# Side-chain changes in an antibody against a Corynebacterium N-acetyltransferase

Target, an N-acetyltransferase from Corynebacterium (residues unprefixed): MEQTSSPGTNAAQGDSRLEVSRTESSYLLDVEGQRAGFADFLDRGEVRDFNHTVVFPEFRGRGLSAPLIEGALQDTRRAGLKVRPTCSAVARFIEGNPEYQDLVVQEG

Starting antibody Fv (heavy chain H: and light chain L:, each numbered sequentially): VH: QVQLQESGPGLVKPSETLSLTCAVSGHSISGEYWWGWIRQPPGRGLEWIGSIYSSGYTSTNPSLKSRATISVDTSKNQFSLKLNSVTAADTAVYYCARSVSDDGEYDYWGQGTLVTVSS VL: DIQLTQSPSFLSASVGDRVTIICRASQGDNYKVAWYQQKPGKAPKLLIYANNKLQSGVPSRFSGSGSGTEFTLTISSLQPEDFATYYCQQEQLSYSTFGQGTKVEIK

Structure prediction before any mutation:
Amino acid sequence: MEQTSSPGTNAAQGDSRLEVSRTESSYLLDVEGQRAGFADFLDRGEVRDFNHTVVFPEFRGRGLSAPLIEGALQDTRRAGLKVRPTCSAVARFIEGNPEYQDLVVQEG
Amino acid sequence: QVQLQESGPGLVKPSETLSLTCAVSGHSISGEYWWGWIRQPPGRGLEWIGSIYSSGYTSTNPSLKSRATISVDTSKNQFSLKLNSVTAADTAVYYCARSVSDDGEYDYWGQGTLVTVSS
Amino acid sequence: DIQLTQSPSFLSASVGDRVTIICRASQGDNYKVAWYQQKPGKAPKLLIYANNKLQSGVPSRFSGSGSGTEFTLTISSLQPEDFATYYCQQEQLSYSTFGQGTKVEIK
């Protein structure tokens, strides 16, 4: 059963409209109504493990993973969960955006 | 620490195939990364050859697409370049590199290996 | 067909100078630029990605700016270890292109 909710992020990357939404296991990025990528996750207790992030090849070079990941992290904070950045794209985003470091679960 | 190391013959004869392998250590090649080949003729600038995603999807410089093949071997944690029908113009230092996801920037590079095309 | 043109191709500057290198794309819309430093005999090193994001471990005297078709790398106070060749790079639709390079020499 798929449930989509909007995390409330419409990031401007020079395009008219970017939208981030959530299913039970993924955040989805749409650009002008076209699916451009996703960030998969698995929840384990109070931790959301981001383990797979894809921006489709035809959307590469535009920095679109940033609004996808930021929307996902903001929604995760609103849900009261911590983050495990298993996927390198999420880890690198947090490294470059330290305001999200407080979400990162403290374990190896 | 992620490390990339190119290997292959340093001398290739004209009209033959240039074949290079990049060994990846400290990280699995099957993650969400693009693996690229970039070359630099002596005294000249950088030229992107192409890249491959761990699933096998490739992109290749249009000027080299008819001659270049990039492949990945996840079981050996390696990816490779073959460039057919080489000429002296293909003499260059060849680098392998890693790109994190969708922006195309390369954050880890091998040391580079010089390939000379000469009779 | 995307081409990146850097200016200048060559410059000579003194330690402490502010250095600006420009990268112009022949076309573009919302595509990101990366900047690299290359010293003789070494592989390129990523300095800046996504126009203006500083790569981990890169000194803060390096900064990037720009959008659209014009992008700038700035070194706010040139140091002796900064003489090198600098390259911009952009990927559009899975095809990547490097600028021709800018060689920075110390006077």
């Amino acid at each position: 059963m798929e449930q989509t909710s909007s995390p409330g992020t419409n990031a401007a990357q020079g395009d008219s409209r970017l939208e981030v939404s959530r299913t039970e296991s993924s955040y989805l990025l749409d650009v002008e109504g076209q699916r451009a990528g996703f960030a998969d996750f698995l929840d384990r207790g109070e931790v959301r493990d981001f383990n797979h992030t894809v921006v489709f090849p035809e959307f590469r070079g535009r920095g679109l993973s940033a609004p996808l990941i930021e929307g996902a992290l903001q929604d995760t904070r609103r849900a009261g969960l911590k983050v495990r950045p298993t996927c390198s794209a999420v880890a690198r985003f947090i490294e470059g955006n330290p305001e999200y470091q407080d979400l990162v679960v403290q374990e190896g | 620490q992620v490390q990339l190391q190119e290997s292959g013959p340093g001398l290739v004869k004209p009209s033959e195939t240039l074949s290079l392998t990049c060994a990846v250590s400290g990280h699995s090649i099957s993650g969400e990364y693009w693996w690229g080949w970039i070359r630099q003729p002596p005294g000249r600038g950088l030229e992107w050859i192409g890249s491959i995603y761990s699933s096998g999807y490739t992109s290749t410089n249009p000027s080299l697409k008819s001659r270049a093949t990039i492949s990945v071997d996840t079981s050996k944690n390696q990816f490779s370049l073959k460039l057919n029908s080489v000429t002296a113009a293909d003499t260059a230092v060849y680098y392998c590199a890693r790109s994190v996801s969708d922006d195309g920037e390369y954050d880890y590079w091998g040391q580079g290996t010089l390939v000379t095309v000469s009779s | 067909d995307i081409q990146l043109t850097q200016s200048p191709s060559f410059l000579s500057a003194s330690v402490g100078d502010r250095v600006t290198i420009i990268c112009r794309a022949s076309q573009g819309d919302n595509y990101k630029v990366a900047w690299y430093q290359q010293k003789p005999g070494k592989a390129p090193k990523l300095l800046i990605y996504a126009n203006n994001k500083l790569q981990s471990g890169v000194p803060s005297r390096f900064s990037g700016s720009g959008s659209g078709t014009e992008f700038t790398l700035t070194i706010s106070s040139l140091q002796p270890e900064d003489f090198a060749t600098y390259y911009c790079q952009q990927e559009q639709l899975s095809y990547s292109t490097f600028g021709q390079g800018t060689k920075v020499e110390i006077k």

All structures and outcomes here were predicted by computation, and none was measured.

## 1. H:E32→D/H:S101→D

With H:E32→D/H:S101→D, the antibody was predicted to bind more tightly than the starting design and became the current lead. The shorter H:D32 in CDR-H1 kept glutamate's hydrogen bond and packing with target H52 and added a hydrogen bond to the T53 backbone. In CDR-H3, H:D101 exchanged serine's backbone hydrogen bond to R60 for a bond to S65. Aspartate may have placed its acceptor oxygens well at either site, but neither change was tested alone.

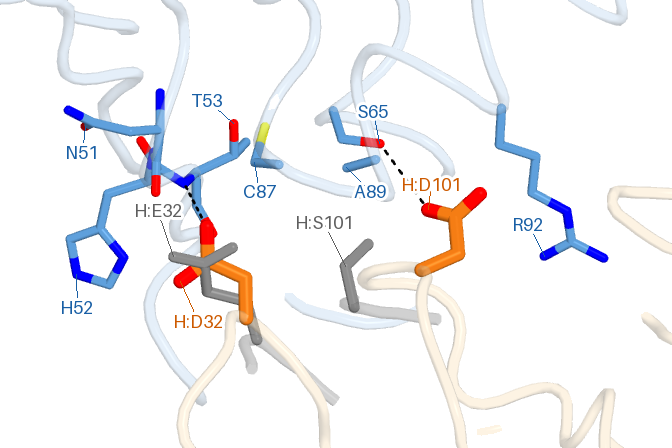
H:E32→D/H:S101→D near target H52, T53 and S65, with old side chains gray, new ones orange and target residues blue. Throughout, dashed lines are the polar contacts of just the one model drawn; only those that persist from model to model count as bonds in the text.

## 2. H:G104→A/L:D29→Y

Predicted affinity decreased sharply with H:G104→A/L:D29→Y, so the current lead stayed. H:G104 had only grazed R60, and L:D29 had no consistent partner, so lost contacts did not explain the result. The variant could not be placed reliably on the target; perhaps CDR-H3 needed glycine's backbone freedom, or CDR-L1 could not accommodate another ring.

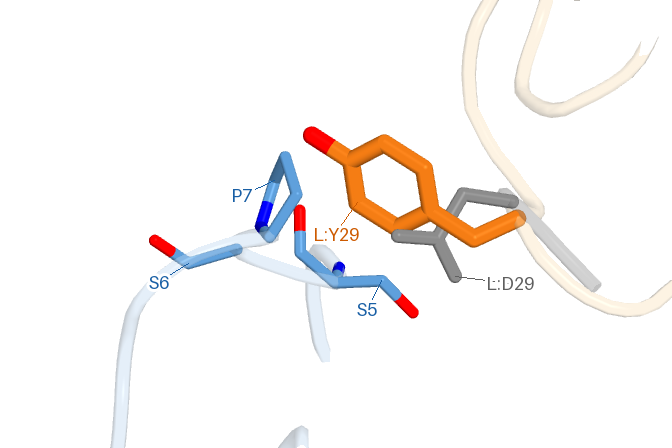
L:D29→Y laid onto the earlier design's pose, near target S5, S6 and P7.

## 3. H:D102→T/L:D29→L

H:D102→T/L:D29→L greatly underperformed the current lead in silico and was dropped. H:D102 had packed against V55 and S65, shared a backbone hydrogen bond with G61, and bonded to S65 and the backbones of L64 and S65. A carboxylate suits such clustered hydrogen-bond donors, and neutral, branched threonine probably could not replace it. No dependable complex emerged, and the leucine may also have contributed.

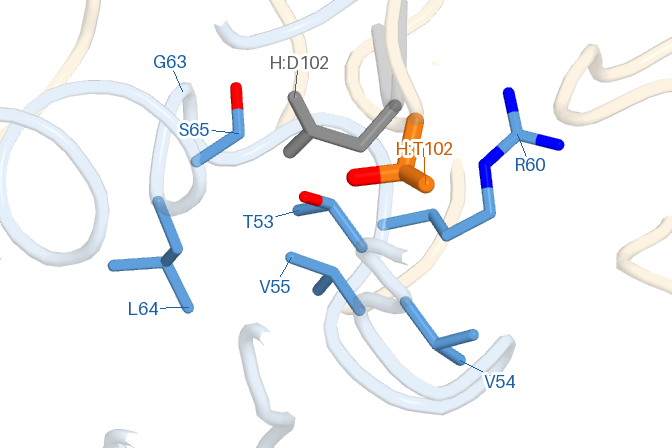
H:D102→T beside target V55, G63, L64 and S65.

## 4. H:D101→N/L:Y49→W

The design carrying H:D101→N/L:Y49→W was predicted to bind much more weakly than the current lead and was set aside. H:D101 had hydrogen-bonded to S65, while framework residue L:Y49 lay against R92. The new contacts were uncertain. Asparagine kept aspartate's shape without its charge, and tryptophan enlarged the ring, so weaker attraction and crowding were both plausible causes.

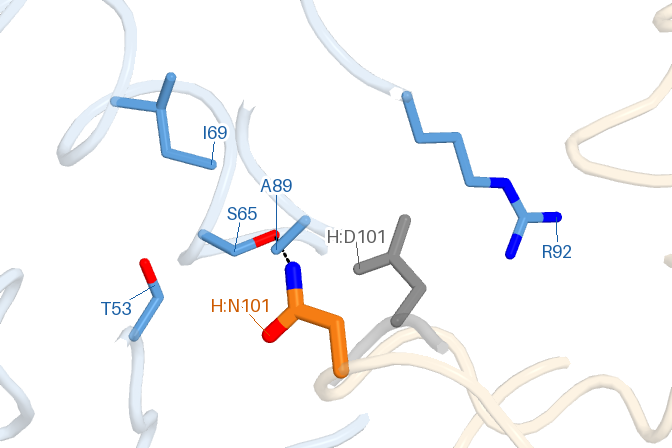
H:D101→N with target T53, S65 and R92.

## 5. H:D103→V/L:N30→I

H:D103→V/L:N30→I brought a large decrease in predicted affinity, leaving the current lead in place. H:D103 had rested on G61 and hydrogen-bonded to the R62 and G63 backbones, whereas L:N30 only brushed that loop. Valine's side chain cannot accept hydrogen bonds, which suggested a cause, although no trustworthy pose was available to support it.

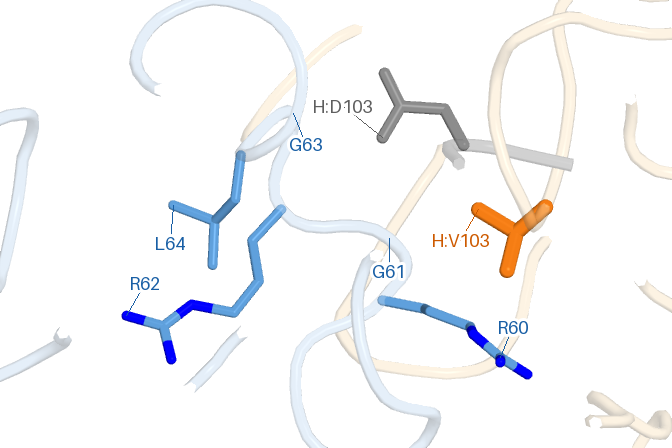
H:D103→V against the target stretch from R60 to L64.

## 6. H:Y53→T/L:S94→T

After H:Y53→T/L:S94→T, the antibody underperformed the current lead in silico by a wide margin, and neither change was kept. H:Y53 in CDR-H2 had packed and hydrogen-bonded with target H52, and L:S94 had bonded to the P57 backbone. Neither threonine could be located with confidence. The first may have been too short to reach, while the second's extra methyl may have crowded CDR-L3.

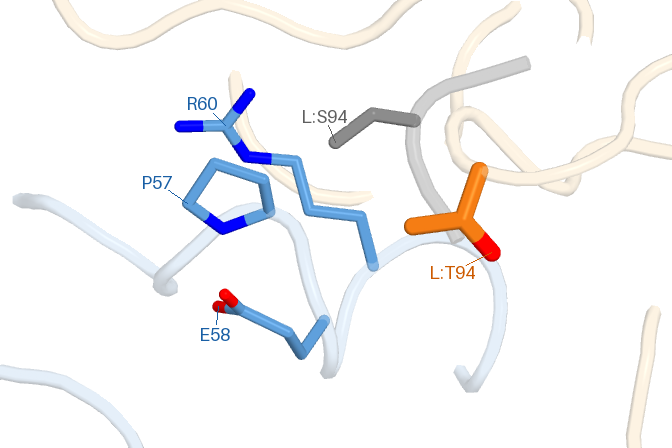
L:S94→T near target P57, E58 and R60.

## 7. L:N30→D/L:E91→Q/L:L93→E

Predicted affinity increased greatly with L:N30→D/L:E91→Q/L:L93→E, and this design became the current lead. Where L:L93 had only skimmed the target, L:E93 packed against E58, shared a backbone hydrogen bond with R60 and formed a salt bridge with R62. L:Q91 gave up glutamate's salt bridge to R60 but still packed there, and now on G61 too. L:D30 stayed peripheral, like the asparagine before it.

Elsewhere, L:Y31 gained a hydrogen bond to R62, and L:S94 lost its side-chain bond to the P57 backbone. Moving the negative charge along CDR-L3 may have suited this arginine-bearing loop better, although the gain belonged to the three changes together.

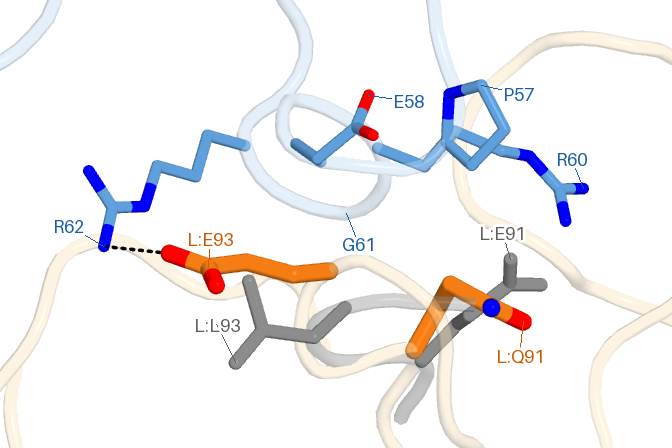
L:E91→Q/L:L93→E beside target E58, R60, G61 and R62.

## 8. H:D102→Q/L:E93→R

With H:D102→Q/L:E93→R, the antibody was predicted to bind far more weakly, and the current lead stood. In that lead, H:D102 packed and hydrogen-bonded with S65, and L:E93 paired with R62. The variant had no convincing placement. Arginine would be expected to repel R62, while the longer, neutral glutamine may have fitted poorly beside S65.

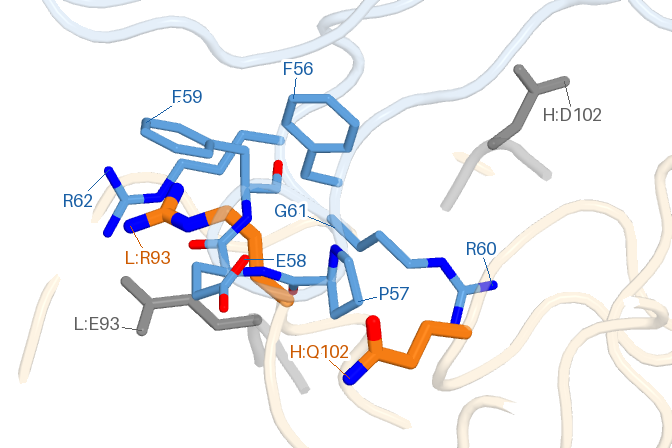
H:D102→Q/L:E93→R laid onto the earlier design's pose, with target E58, R60 and R62.

## 9. L:K32→Q/L:Q91→H

L:K32→Q/L:Q91→H heavily underperformed the current lead in silico and was discarded. L:K32 had shared a backbone hydrogen bond with G61 and lain along R62 and G63, while L:Q91 packed against R60 and G61. The new geometry remained unresolved. Glutamine could in principle keep the backbone bond, so the loss of lysine's packing or the rigidity of histidine's ring seemed likelier causes.

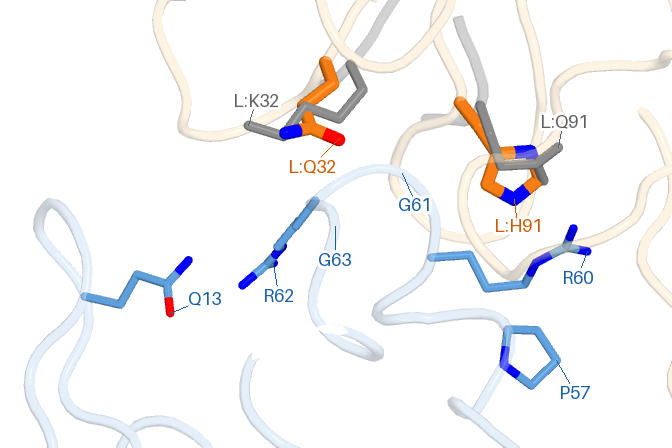
L:K32→Q/L:Q91→H around target R60, G61, R62 and G63.

## 10. H:D32→F/H:D101→R

H:D32→F/H:D101→R decreased predicted affinity steeply relative to the current lead and was not retained. H:D32 had hydrogen-bonded to target H52 and the T53 backbone, which a phenylalanine side chain cannot do. H:D101 by then touched R60 and S65 only lightly, but a positive charge near R60 may have been unfavorable. No reliable pose was obtained to distinguish these explanations.

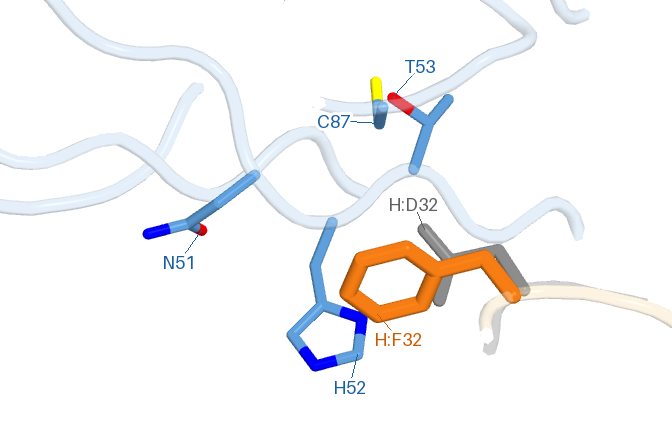
H:D32→F laid onto the earlier design's pose, near target N51, H52 and T53.

## 11. H:W34→M/H:D103→E/L:S94→D

The combination H:W34→M/H:D103→E/L:S94→D was predicted to bind much more weakly, so the current lead was kept. H:W34 had packed against P57 and R60, H:D103 had bonded to the R62 and G63 backbones, and the L:S94 backbone had bonded to that of P57. The new arrangement was uncertain. Methionine offered no aromatic face, glutamate may have overshot the backbone donors, and the added aspartate may have repelled E58.

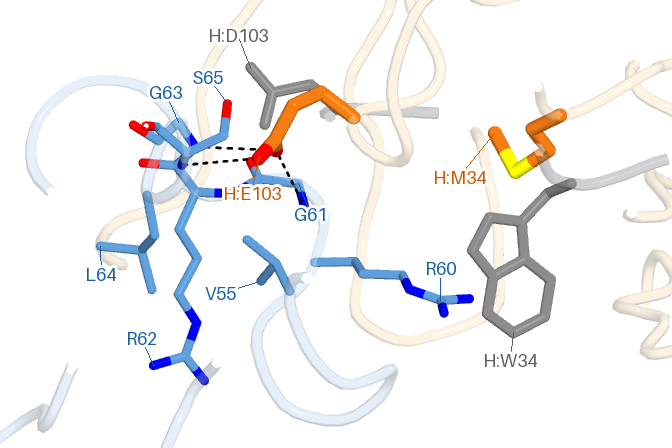
H:W34→M/H:D103→E with target V55, R60, R62 and G63.

## 12. H:D103→E/L:D30→Y

In silico, H:D103→E/L:D30→Y strongly underperformed the current lead and was dropped. L:D30 had made only glancing contact with Q13, G14, G61 and R62, whereas H:D103 held the loop backbone. Both designs containing H:E103 lacked a credible pose, suggesting that side-chain length mattered even with charge preserved. That change was never isolated, however, and the bulky tyrosine could also have interfered.

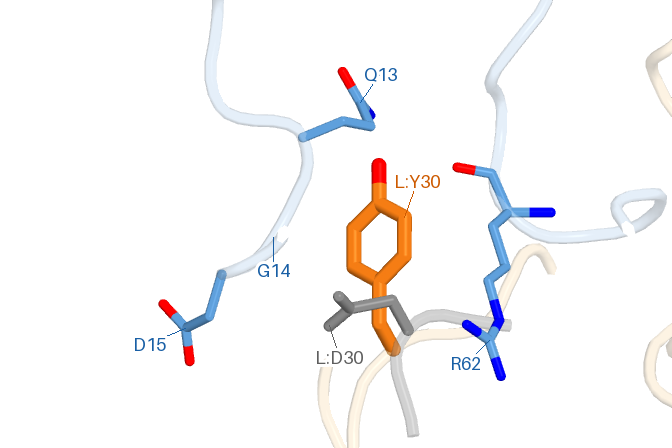
L:D30→Y laid onto the earlier design's pose, beside target Q13, G14, D15 and R62.

## 13. L:Y31→K/L:Y49→L

L:Y31→K/L:Y49→L caused a large decrease in predicted affinity, and the current lead remained. L:Y31 had packed against G61 and R62 and hydrogen-bonded to R62, while L:Y49 leaned on R92. Aromatic rings make good surfaces for arginine's flat guanidinium group. Neither replacement could be positioned reliably, but both removed a ring, and lysine may have added repulsion.

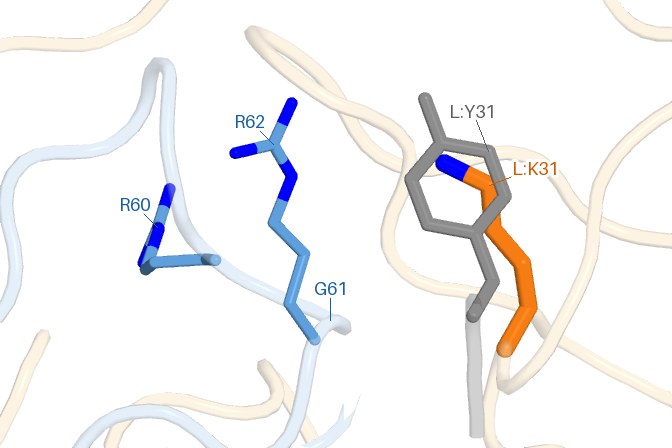
L:Y31→K near target R60, G61 and R62.

## 14. H:D32→N/H:Y53→R

With H:D32→N/H:Y53→R, the design was predicted to bind far more weakly than the current lead and went no further. H:D32 had engaged target H52 and T53, while H:Y53 at this stage merely brushed V54. The model gave no dependable view of the new contacts. Neutralizing the aspartate may have weakened its hydrogen bonds, and both changes made the binder more positive toward an arginine-rich site.

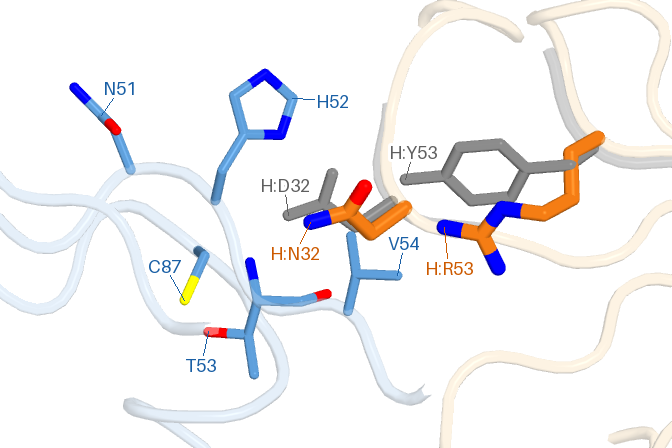
H:D32→N/H:Y53→R laid onto the earlier design's pose, with target H52, T53 and V54.

## 15. H:W34→Y/H:V100→H

H:W34→Y/H:V100→H outperformed the current lead in silico and replaced it. H:V100 had scarcely reached S88 and R92, whereas H:H100 packed and hydrogen-bonded with R92 and bonded through its backbone to R60. H:Y34 kept tryptophan's packing against R60 but not against P57. Histidine's flat, polar ring plausibly suited R92 better than valine did, while tyrosine preserved an aromatic face, although their separate contributions were unknown.

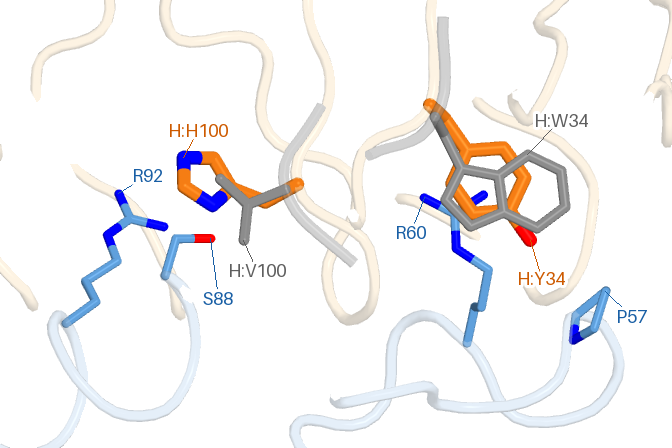
H:W34→Y/H:V100→H among target P57, R60, S88 and R92.

## 16. H:Y33→R/H:E105→L

Under H:Y33→R/H:E105→L, predicted affinity decreased greatly, and the current lead was retained. H:Y33 had packed and hydrogen-bonded with S88, and H:E105 had formed a salt bridge with R92. The variant's placement was unreliable, but leucine could not supply that charge pair, and arginine probably substituted poorly for the tyrosine ring.

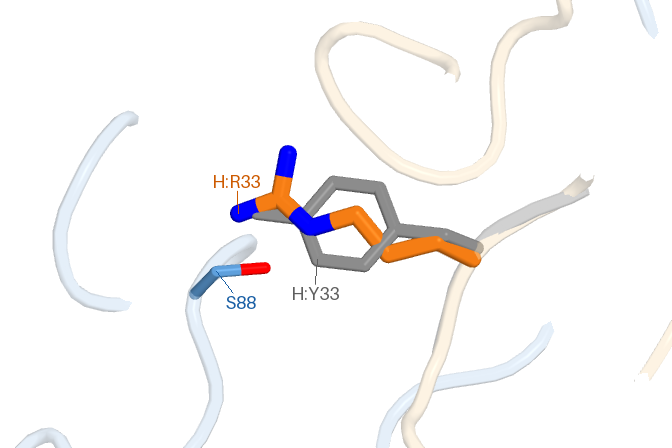
H:Y33→R laid onto the earlier design's pose, beside target S88.

## What the predictions favored

Design 15 was the best overall, with a confidently modelled interface and far tighter predicted binding than the start. It carried H:E32→D/H:W34→Y/H:V100→H/H:S101→D and L:N30→D/L:E91→Q/L:L93→E.

Its sequence: VH: QVQLQESGPGLVKPSETLSLTCAVSGHSISGDYYWGWIRQPPGRGLEWIGSIYSSGYTSTNPSLKSRATISVDTSKNQFSLKLNSVTAADTAVYYCARSHDDDGEYDYWGQGTLVTVSS VL: DIQLTQSPSFLSASVGDRVTIICRASQGDDYKVAWYQQKPGKAPKLLIYANNKLQSGVPSRFSGSGSGTEFTLTISSLQPEDFATYYCQQQQESYSTFGQGTKVEIK

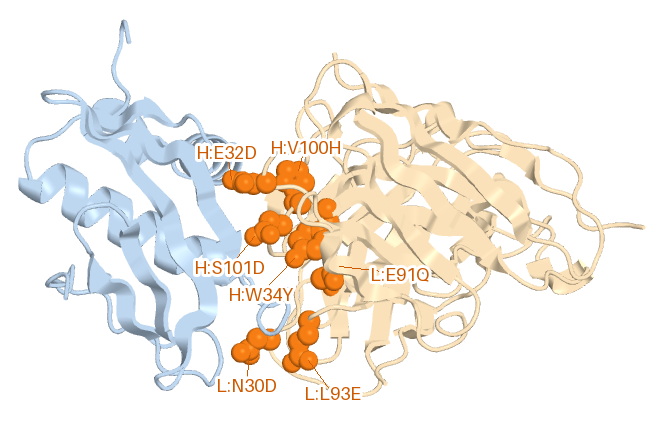
The whole final complex, with the target pale blue, the binder pale orange and side chains that differ from the start as orange spheres.

The predictions favored short acidic side chains facing exposed target backbone: H:D32 at T53, H:D101 at V55, H:D102 at L64 and S65, and H:D103 at G63. Backbone pairing from L:K32 to G61 and from L:E93 to R60 further held the central loop, while the rings of H:Y33 and H:Y57 covered S88 and P57.

They also favored surrounding the target's arginines with rings, acids and neutral polar groups. R60 lay against H:Y34 and L:Q91. R62 met L:Y31 and formed salt bridges with L:E93 and, in the final model, L:D29. R92 was held by H:H100, H:E105, L:Y49 and L:Q55.

Because changes always came in groups, rules for single positions remained inferences. On that footing, the predictions favored keeping aspartate at H:102 and H:103 and aromatic faces beside the arginines, and avoiding new arginine or lysine, hydrophobic replacements for contacting acids, and extra bulk at L:29 and L:30.